Engineer: The target is the DNA repair protein methylated-DNA--protein-cysteine methyltransferase: MKTAERVYRKLMEVPPGMVVSYGELARAAGLKNGQRAVGRIMSQNPYPVIVPCHRVVMSDGRLGGYGYGGATIKAGILESEGVRVEGGRIRDRSKMYRFPD

The starting design is a 94-residue minibinder: MSKKNRKRMEDYMEKFKDVPNEEIINEVFKAADKVKIDDQLQSATILLPVFLIILIQRYKKGLITDKEFKKYRKKYEEAHKVIKKILLDMMDNN

In silico complex, binder last:
Amino acid sequence: MKTAERVYRKLMEVPPGMVVSYGELARAAGLKNGQRAVGRIMSQNPYPVIVPCHRVVMSDGRLGGYGYGGATIKAGILESEGVRVEGGRIRDRSKMYRFPD
Amino acid sequence: MSKKNRKRMEDYMEKFKDVPNEEIINEVFKAADKVKIDDQLQSATILLPVFLIILIQRYKKGLITDKEFKKYRKKYEEAHKVIKKILLDMMDNN
Repeated sequence: MKTAERVYRKLMEVPPGMVVSYGELARAAGLKNGQRAVGRIMSQNPYPVIVPCHRVVMSDGRLGGYGYGGATIKAGILESEGVRVEGGRIRDRSKMYRFPD
Repeated sequence: MSKKNRKRMEDYMEKFKDVPNEEIINEVFKAADKVKIDDQLQSATILLPVFLIILIQRYKKGLITDKEFKKYRKKYEEAHKVIKKILLDMMDNN
């Protein structure tokens, strides 16, 4: 299975109302120190919202970039899913998804 | 996302700017039905995010009510579930 497909499949497990860090997604997809690789894979995502790259955020809750209208669109989609975004950051740590071991 | 897919999204955003939500979501479902028949995801995977972005923008501008937003958010989730299953099935057959 290709690396991007592993990342997409894991990301599809993250439900609306939750977000996941680049590092946690990389870990769950079996990528050692793979945060930069996940970032590249997200920028190339051909299936927006079905593969929910808008739910991938920095470990401190900052949204980062989004290719479909930038952080404003990303925040809007997250807010429509019940995730509050304040000043480009998600401060509610209970929204940070962890994959089962 | 490819330049081609970004342009397709932009073209649909312009095409649908004055189209009622009911008509846009119906186009999403029609595209999803075509994918099932011929295993092509092209239209469905572009129209679904287009619909969601338009819906959110209209809501933030005060152009639709809370009741309308909830109604179409639910229809979006129904379409999303269908299209996600199709994508996963295609990935499993690859």

How does it sit?

Analyst: Binder helices 3 and 4 cover the target loop from Tyr47 to Ile50. Helix 3 also meets the target helix bearing Ile73, Ile77 and Ser80, while helix 4 reaches target Arg9 and Met12. All structures and binding effects here are computed, not measured.

Engineer: Binder Met91, in helix 4, rests against target Glu5 and Arg9, with a backbone hydrogen bond to the latter. What does M91F do?

Analyst: Predicted binding is essentially unchanged, so Met91 stays. The ring adds target Tyr8 and Tyr47 but the hydrogen bond goes, possibly an even trade.

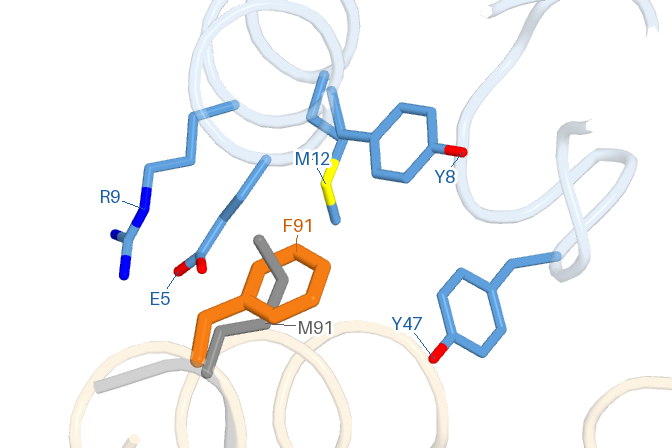
M91F near target Glu5, Tyr8, Arg9 and Tyr47, with the old side chain gray, the new one orange and target residues blue. Only one of the repeated predictions is pictured each time, with dashes for its possible hydrogen bonds; the text goes by what most predictions agree on, which may be fewer bonds.

Engineer: And I56T in helix 3, where isoleucine lies against target Gly76, Ile77 and Ser80?

Analyst: That swap is predicted to diminish binding greatly. Threonine keeps only Gly76, and is probably too short and polar to cover this stretch of helix.

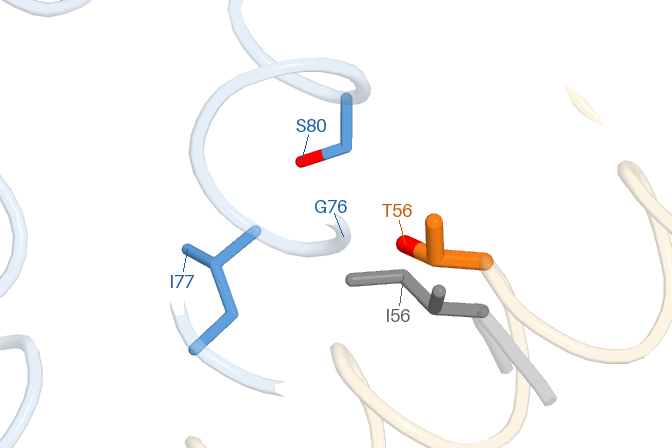
I56T beside target Gly76, Ile77 and Ser80.

Engineer: One turn away, binder Leu52 contacts target Ile77. What about L52N?

Analyst: It comes out far behind in the prediction. Asparagine only grazes target Ile77 and Ser80, and binder Leu48 and Tyr76 lose target Val49. An amide likely suits this hydrophobic patch poorly.

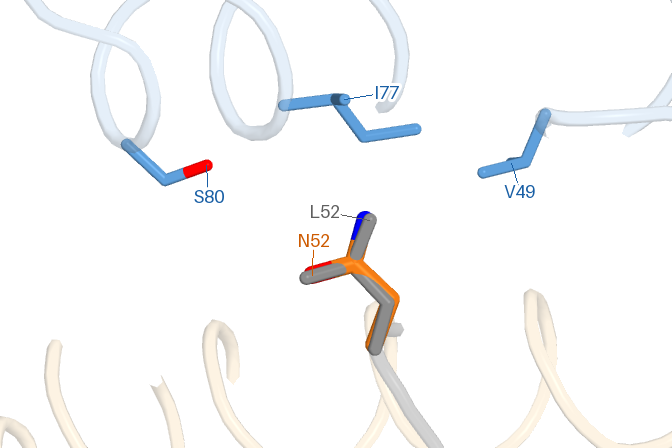
L52N with target Val49, Ile77 and Ser80.

Engineer: T45A shortens a helix 3 threonine that touches target Tyr47 and Ile50. How does it fare?

Analyst: It is predicted to improve binding, and this variant becomes the parent, the design that later swaps build on. Alanine just brushes target Pro46, Tyr47, Pro48 and Ile50, while binder His80 gains contact with Ile50. A smaller side chain may let the loop settle closer.

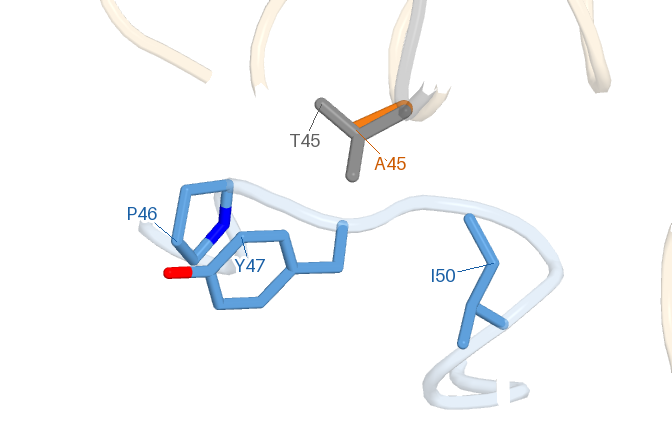
T45A facing target Pro46, Tyr47 and Ile50.

Engineer: That His80, in helix 4, also hydrogen-bonds to the backbone of target Val49. What happens with H80N?

Analyst: The calculation has no real preference, so the parent stands. Asparagine preserves the hydrogen bond and gives up target Ile50, apparently at little cost.

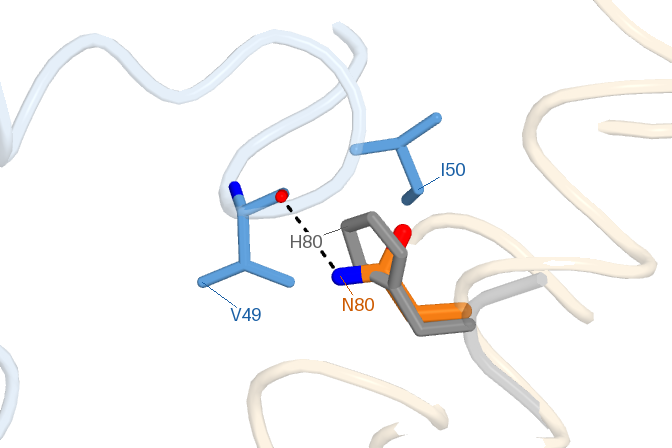
H80N next to target Val49 and Ile50.

Engineer: Near the end of helix 4, binder Asp92 forms a salt bridge with target Arg9. What does D92I do?

Analyst: It underperforms in silico. Isoleucine hardly reaches the arginine and cannot pair with its charge, which probably explains the decline.

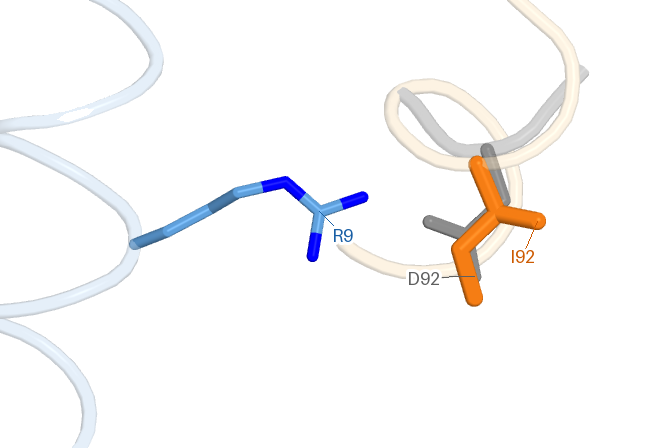
D92I opposite target Arg9.

Engineer: On the same helix, Leu87 leans on target Tyr47 and Ile50. And L87A?

Analyst: The calculation strongly disfavors it. Alanine retains only a faint contact with Ile50, suggesting that leucine's bulk is needed to cover these loop side chains.

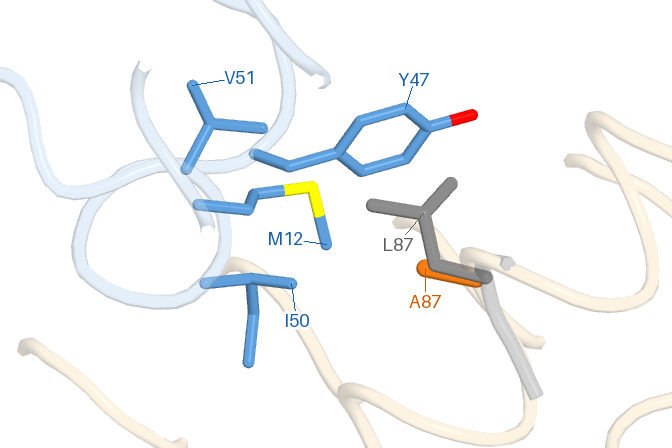
L87A among target Met12, Tyr47, Ile50 and Val51.

Engineer: In helix 1, binder Met13 skims target Tyr68. How about M13I?

Analyst: It ties with the parent in the prediction and is not kept. Isoleucine makes no consistent target contact, so the position seems peripheral.

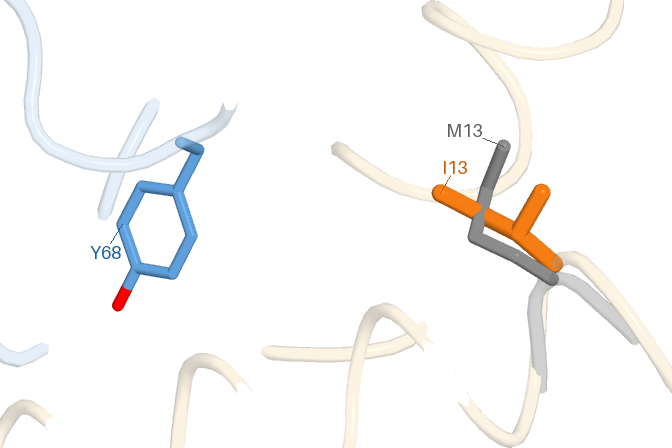
M13I with target Tyr68.

Engineer: Binder Pro49, in helix 3, sits against target Pro48 and Val49. What comes of P49Y?

Analyst: It is predicted to boost binding and joins T45A in the parent. Tyrosine keeps both contacts, adds target Tyr66, Tyr68, Ile73 and Ile77, and hydrogen-bonds to the Tyr68 backbone. Elsewhere, binder Asp38 gains a hydrogen bond to target Tyr47, though binder Met9 leaves Tyr68. The ring plausibly fills space between the target's loops and helix, and removing proline may also relax helix 3.

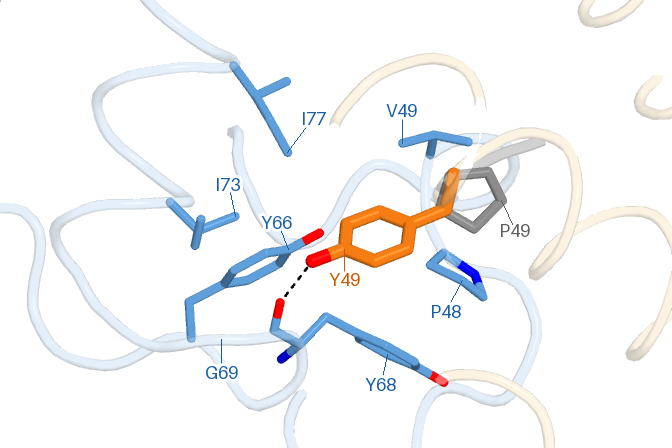
P49Y amid target Pro48, Val49, Tyr66, Tyr68, Ile73 and Ile77.

Engineer: In this parent, binder His80 still bonds to the target's Val49 backbone and touches Ile50. What about H80D?

Analyst: Predicted binding holds level, and histidine stays. Aspartate touches Ile50 without the hydrogen bond, while binder Arg73 gains a salt bridge to target Glu81, which might compensate.

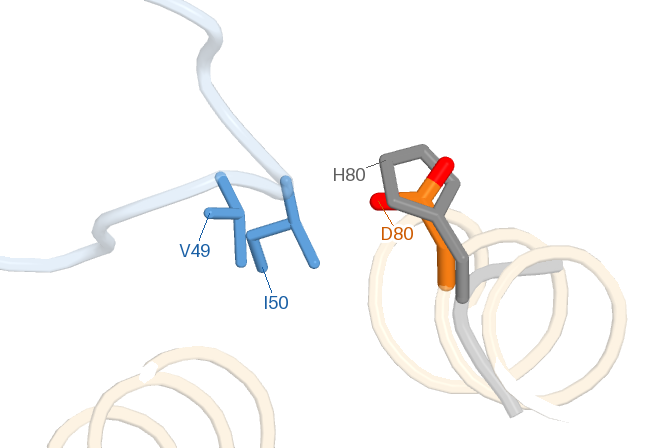
H80D beside target Val49 and Ile50.

Engineer: Binder Ile83, in helix 4, also meets target Ile50. Does I83V matter?

Analyst: Not appreciably in the calculation, so the parent is retained. Valine still reaches Ile50, making the extra carbon look dispensable.

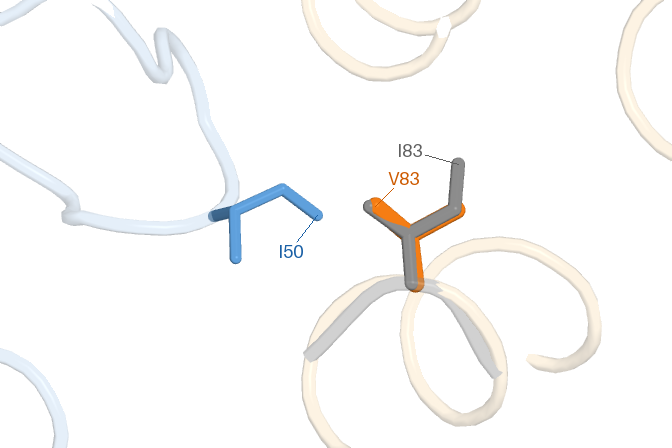
I83V alongside target Ile50.

Engineer: H80L puts a hydrocarbon where histidine engages the target's Val49 backbone and Ile50. What follows?

Analyst: A draw in silico, leaving the parent as it is. Leucine only brushes those residues. Together with the asparagine and aspartate variants, this suggests the hydrogen bond contributes little.

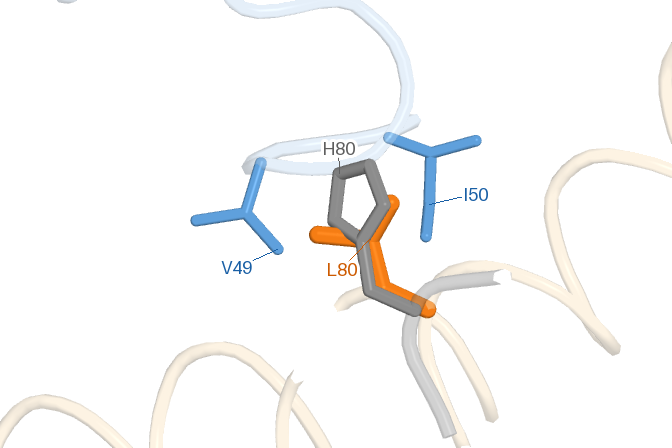
H80L near target Val49 and Ile50.

Engineer: Binder Ala45 now rests on target Tyr47. How does A45E do?

Analyst: It is predicted to impair binding severely. Glutamate adds contacts with target Val49 and Ile50, including hydrogen bonds to their backbone, but binder Tyr49 loses target Ile73. Wedging a larger, charged group against the loop probably costs more than those bonds return.

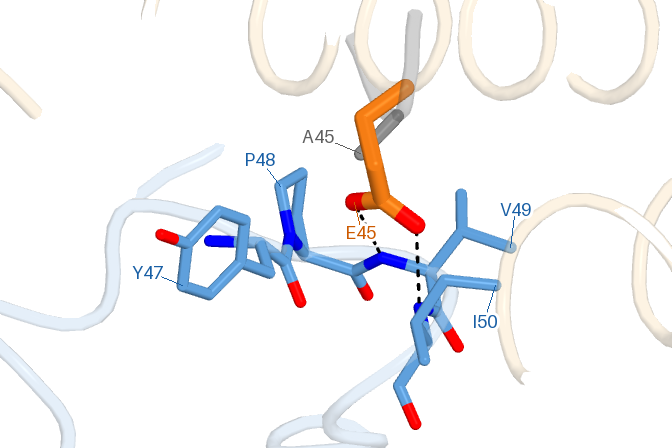
A45E against target Tyr47, Pro48, Val49 and Ile50.

Engineer: What about L88A, where the helix 4 leucine contacts target Met12?

Analyst: The prediction hardly moves, and the swap is not adopted. Alanine has no stable target contact. Binder Lys84 also covers Met12, perhaps making this leucine redundant.

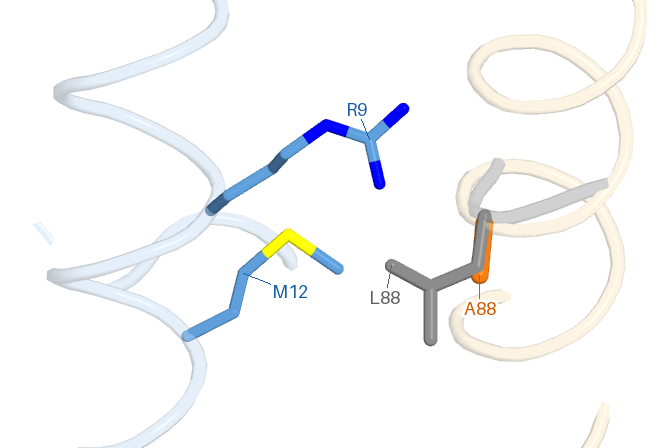
L88A with target Arg9 and Met12.

Engineer: Binder Ile56 currently touches target Ile77 and Ser80. And I56M?

Analyst: It performs like the parent in silico, so isoleucine remains. Methionine contacts target Gly76 and Ile77. Unlike threonine, it keeps a sizable hydrophobic group on Ile77, which may be what counts.

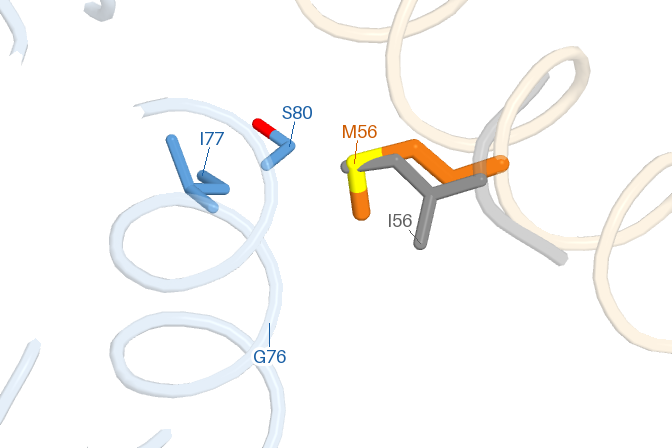
I56M beside target Gly76, Ile77 and Ser80.

Engineer: Binder Tyr49 spans target Pro48, Val49, Tyr66, Tyr68, Ile73 and Ile77, bonding to the Tyr68 backbone. What does Y49I do?

Analyst: The two come out about even in the prediction, and tyrosine stays. Isoleucine loses Ile73 and the hydrogen bond but holds the rest. The advantage over proline therefore seems to come from hydrophobic filling or a more regular helix, with no specific need for tyrosine.

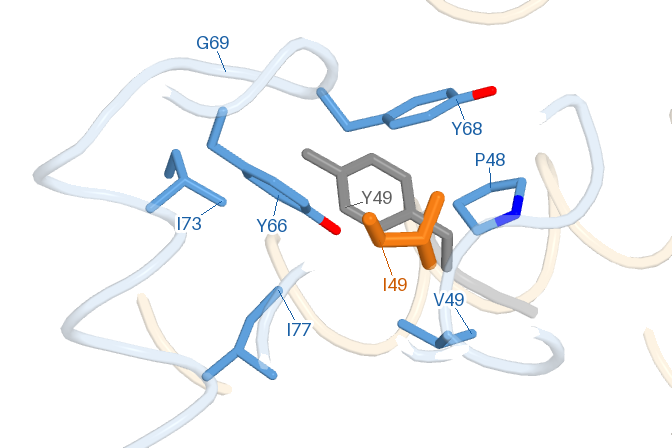
Y49I amid target Pro48, Val49, Tyr66, Tyr68, Ile73 and Ile77.

Engineer: A45F places a ring where alanine meets target Tyr47. How does that variant fare?

Analyst: It is heavily disfavored by the calculation. Phenylalanine touches Tyr47, but binder Asp38 and Leu41 lose their hold on it. As with glutamate, crowding is the likely cause.

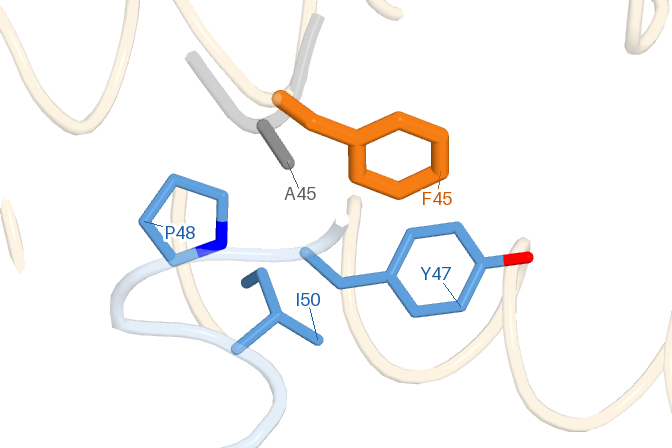
A45F facing target Tyr47, Pro48 and Ile50.

Engineer: Which design is best overall?

Analyst: T45A+P49Y, which comes out far ahead of the start in the prediction and has a confidently modelled interface: MSKKNRKRMEDYMEKFKDVPNEEIINEVFKAADKVKIDDQLQSAAILLYVFLIILIQRYKKGLITDKEFKKYRKKYEEAHKVIKKILLDMMDNN

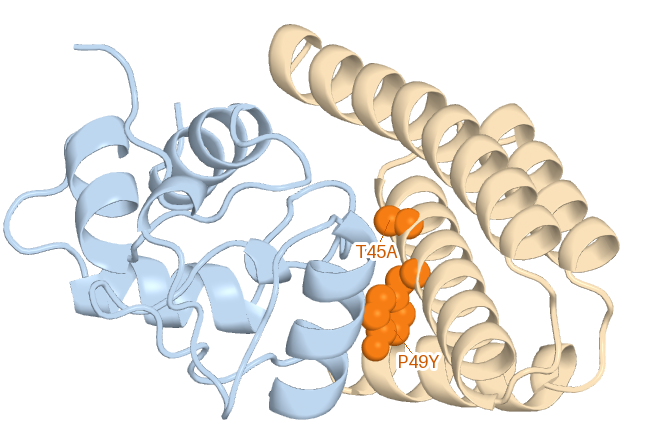
The final complex, with the target pale blue, the binder pale orange and the T45A+P49Y side chains as orange spheres.

Engineer: What does this target want from a binder?

Analyst: The predictions favor hydrophobic coverage of the target's Tyr47 to Ile50 loop and the helix around Ile77. On the binder, that means tyrosine or isoleucine at 49, leucine at 52 and 87, and isoleucine or methionine at 56. They also favor a small alanine at 45, close against the loop, and aspartate at 92 to pair with target Arg9.

Binder positions 13, 80, 83, 88 and 91 tolerate the swaps tried. The predictions argue against bulk or charge at 45, small polar residues at 52 and 56, trimming 87 to alanine, and removing the salt bridge at 92.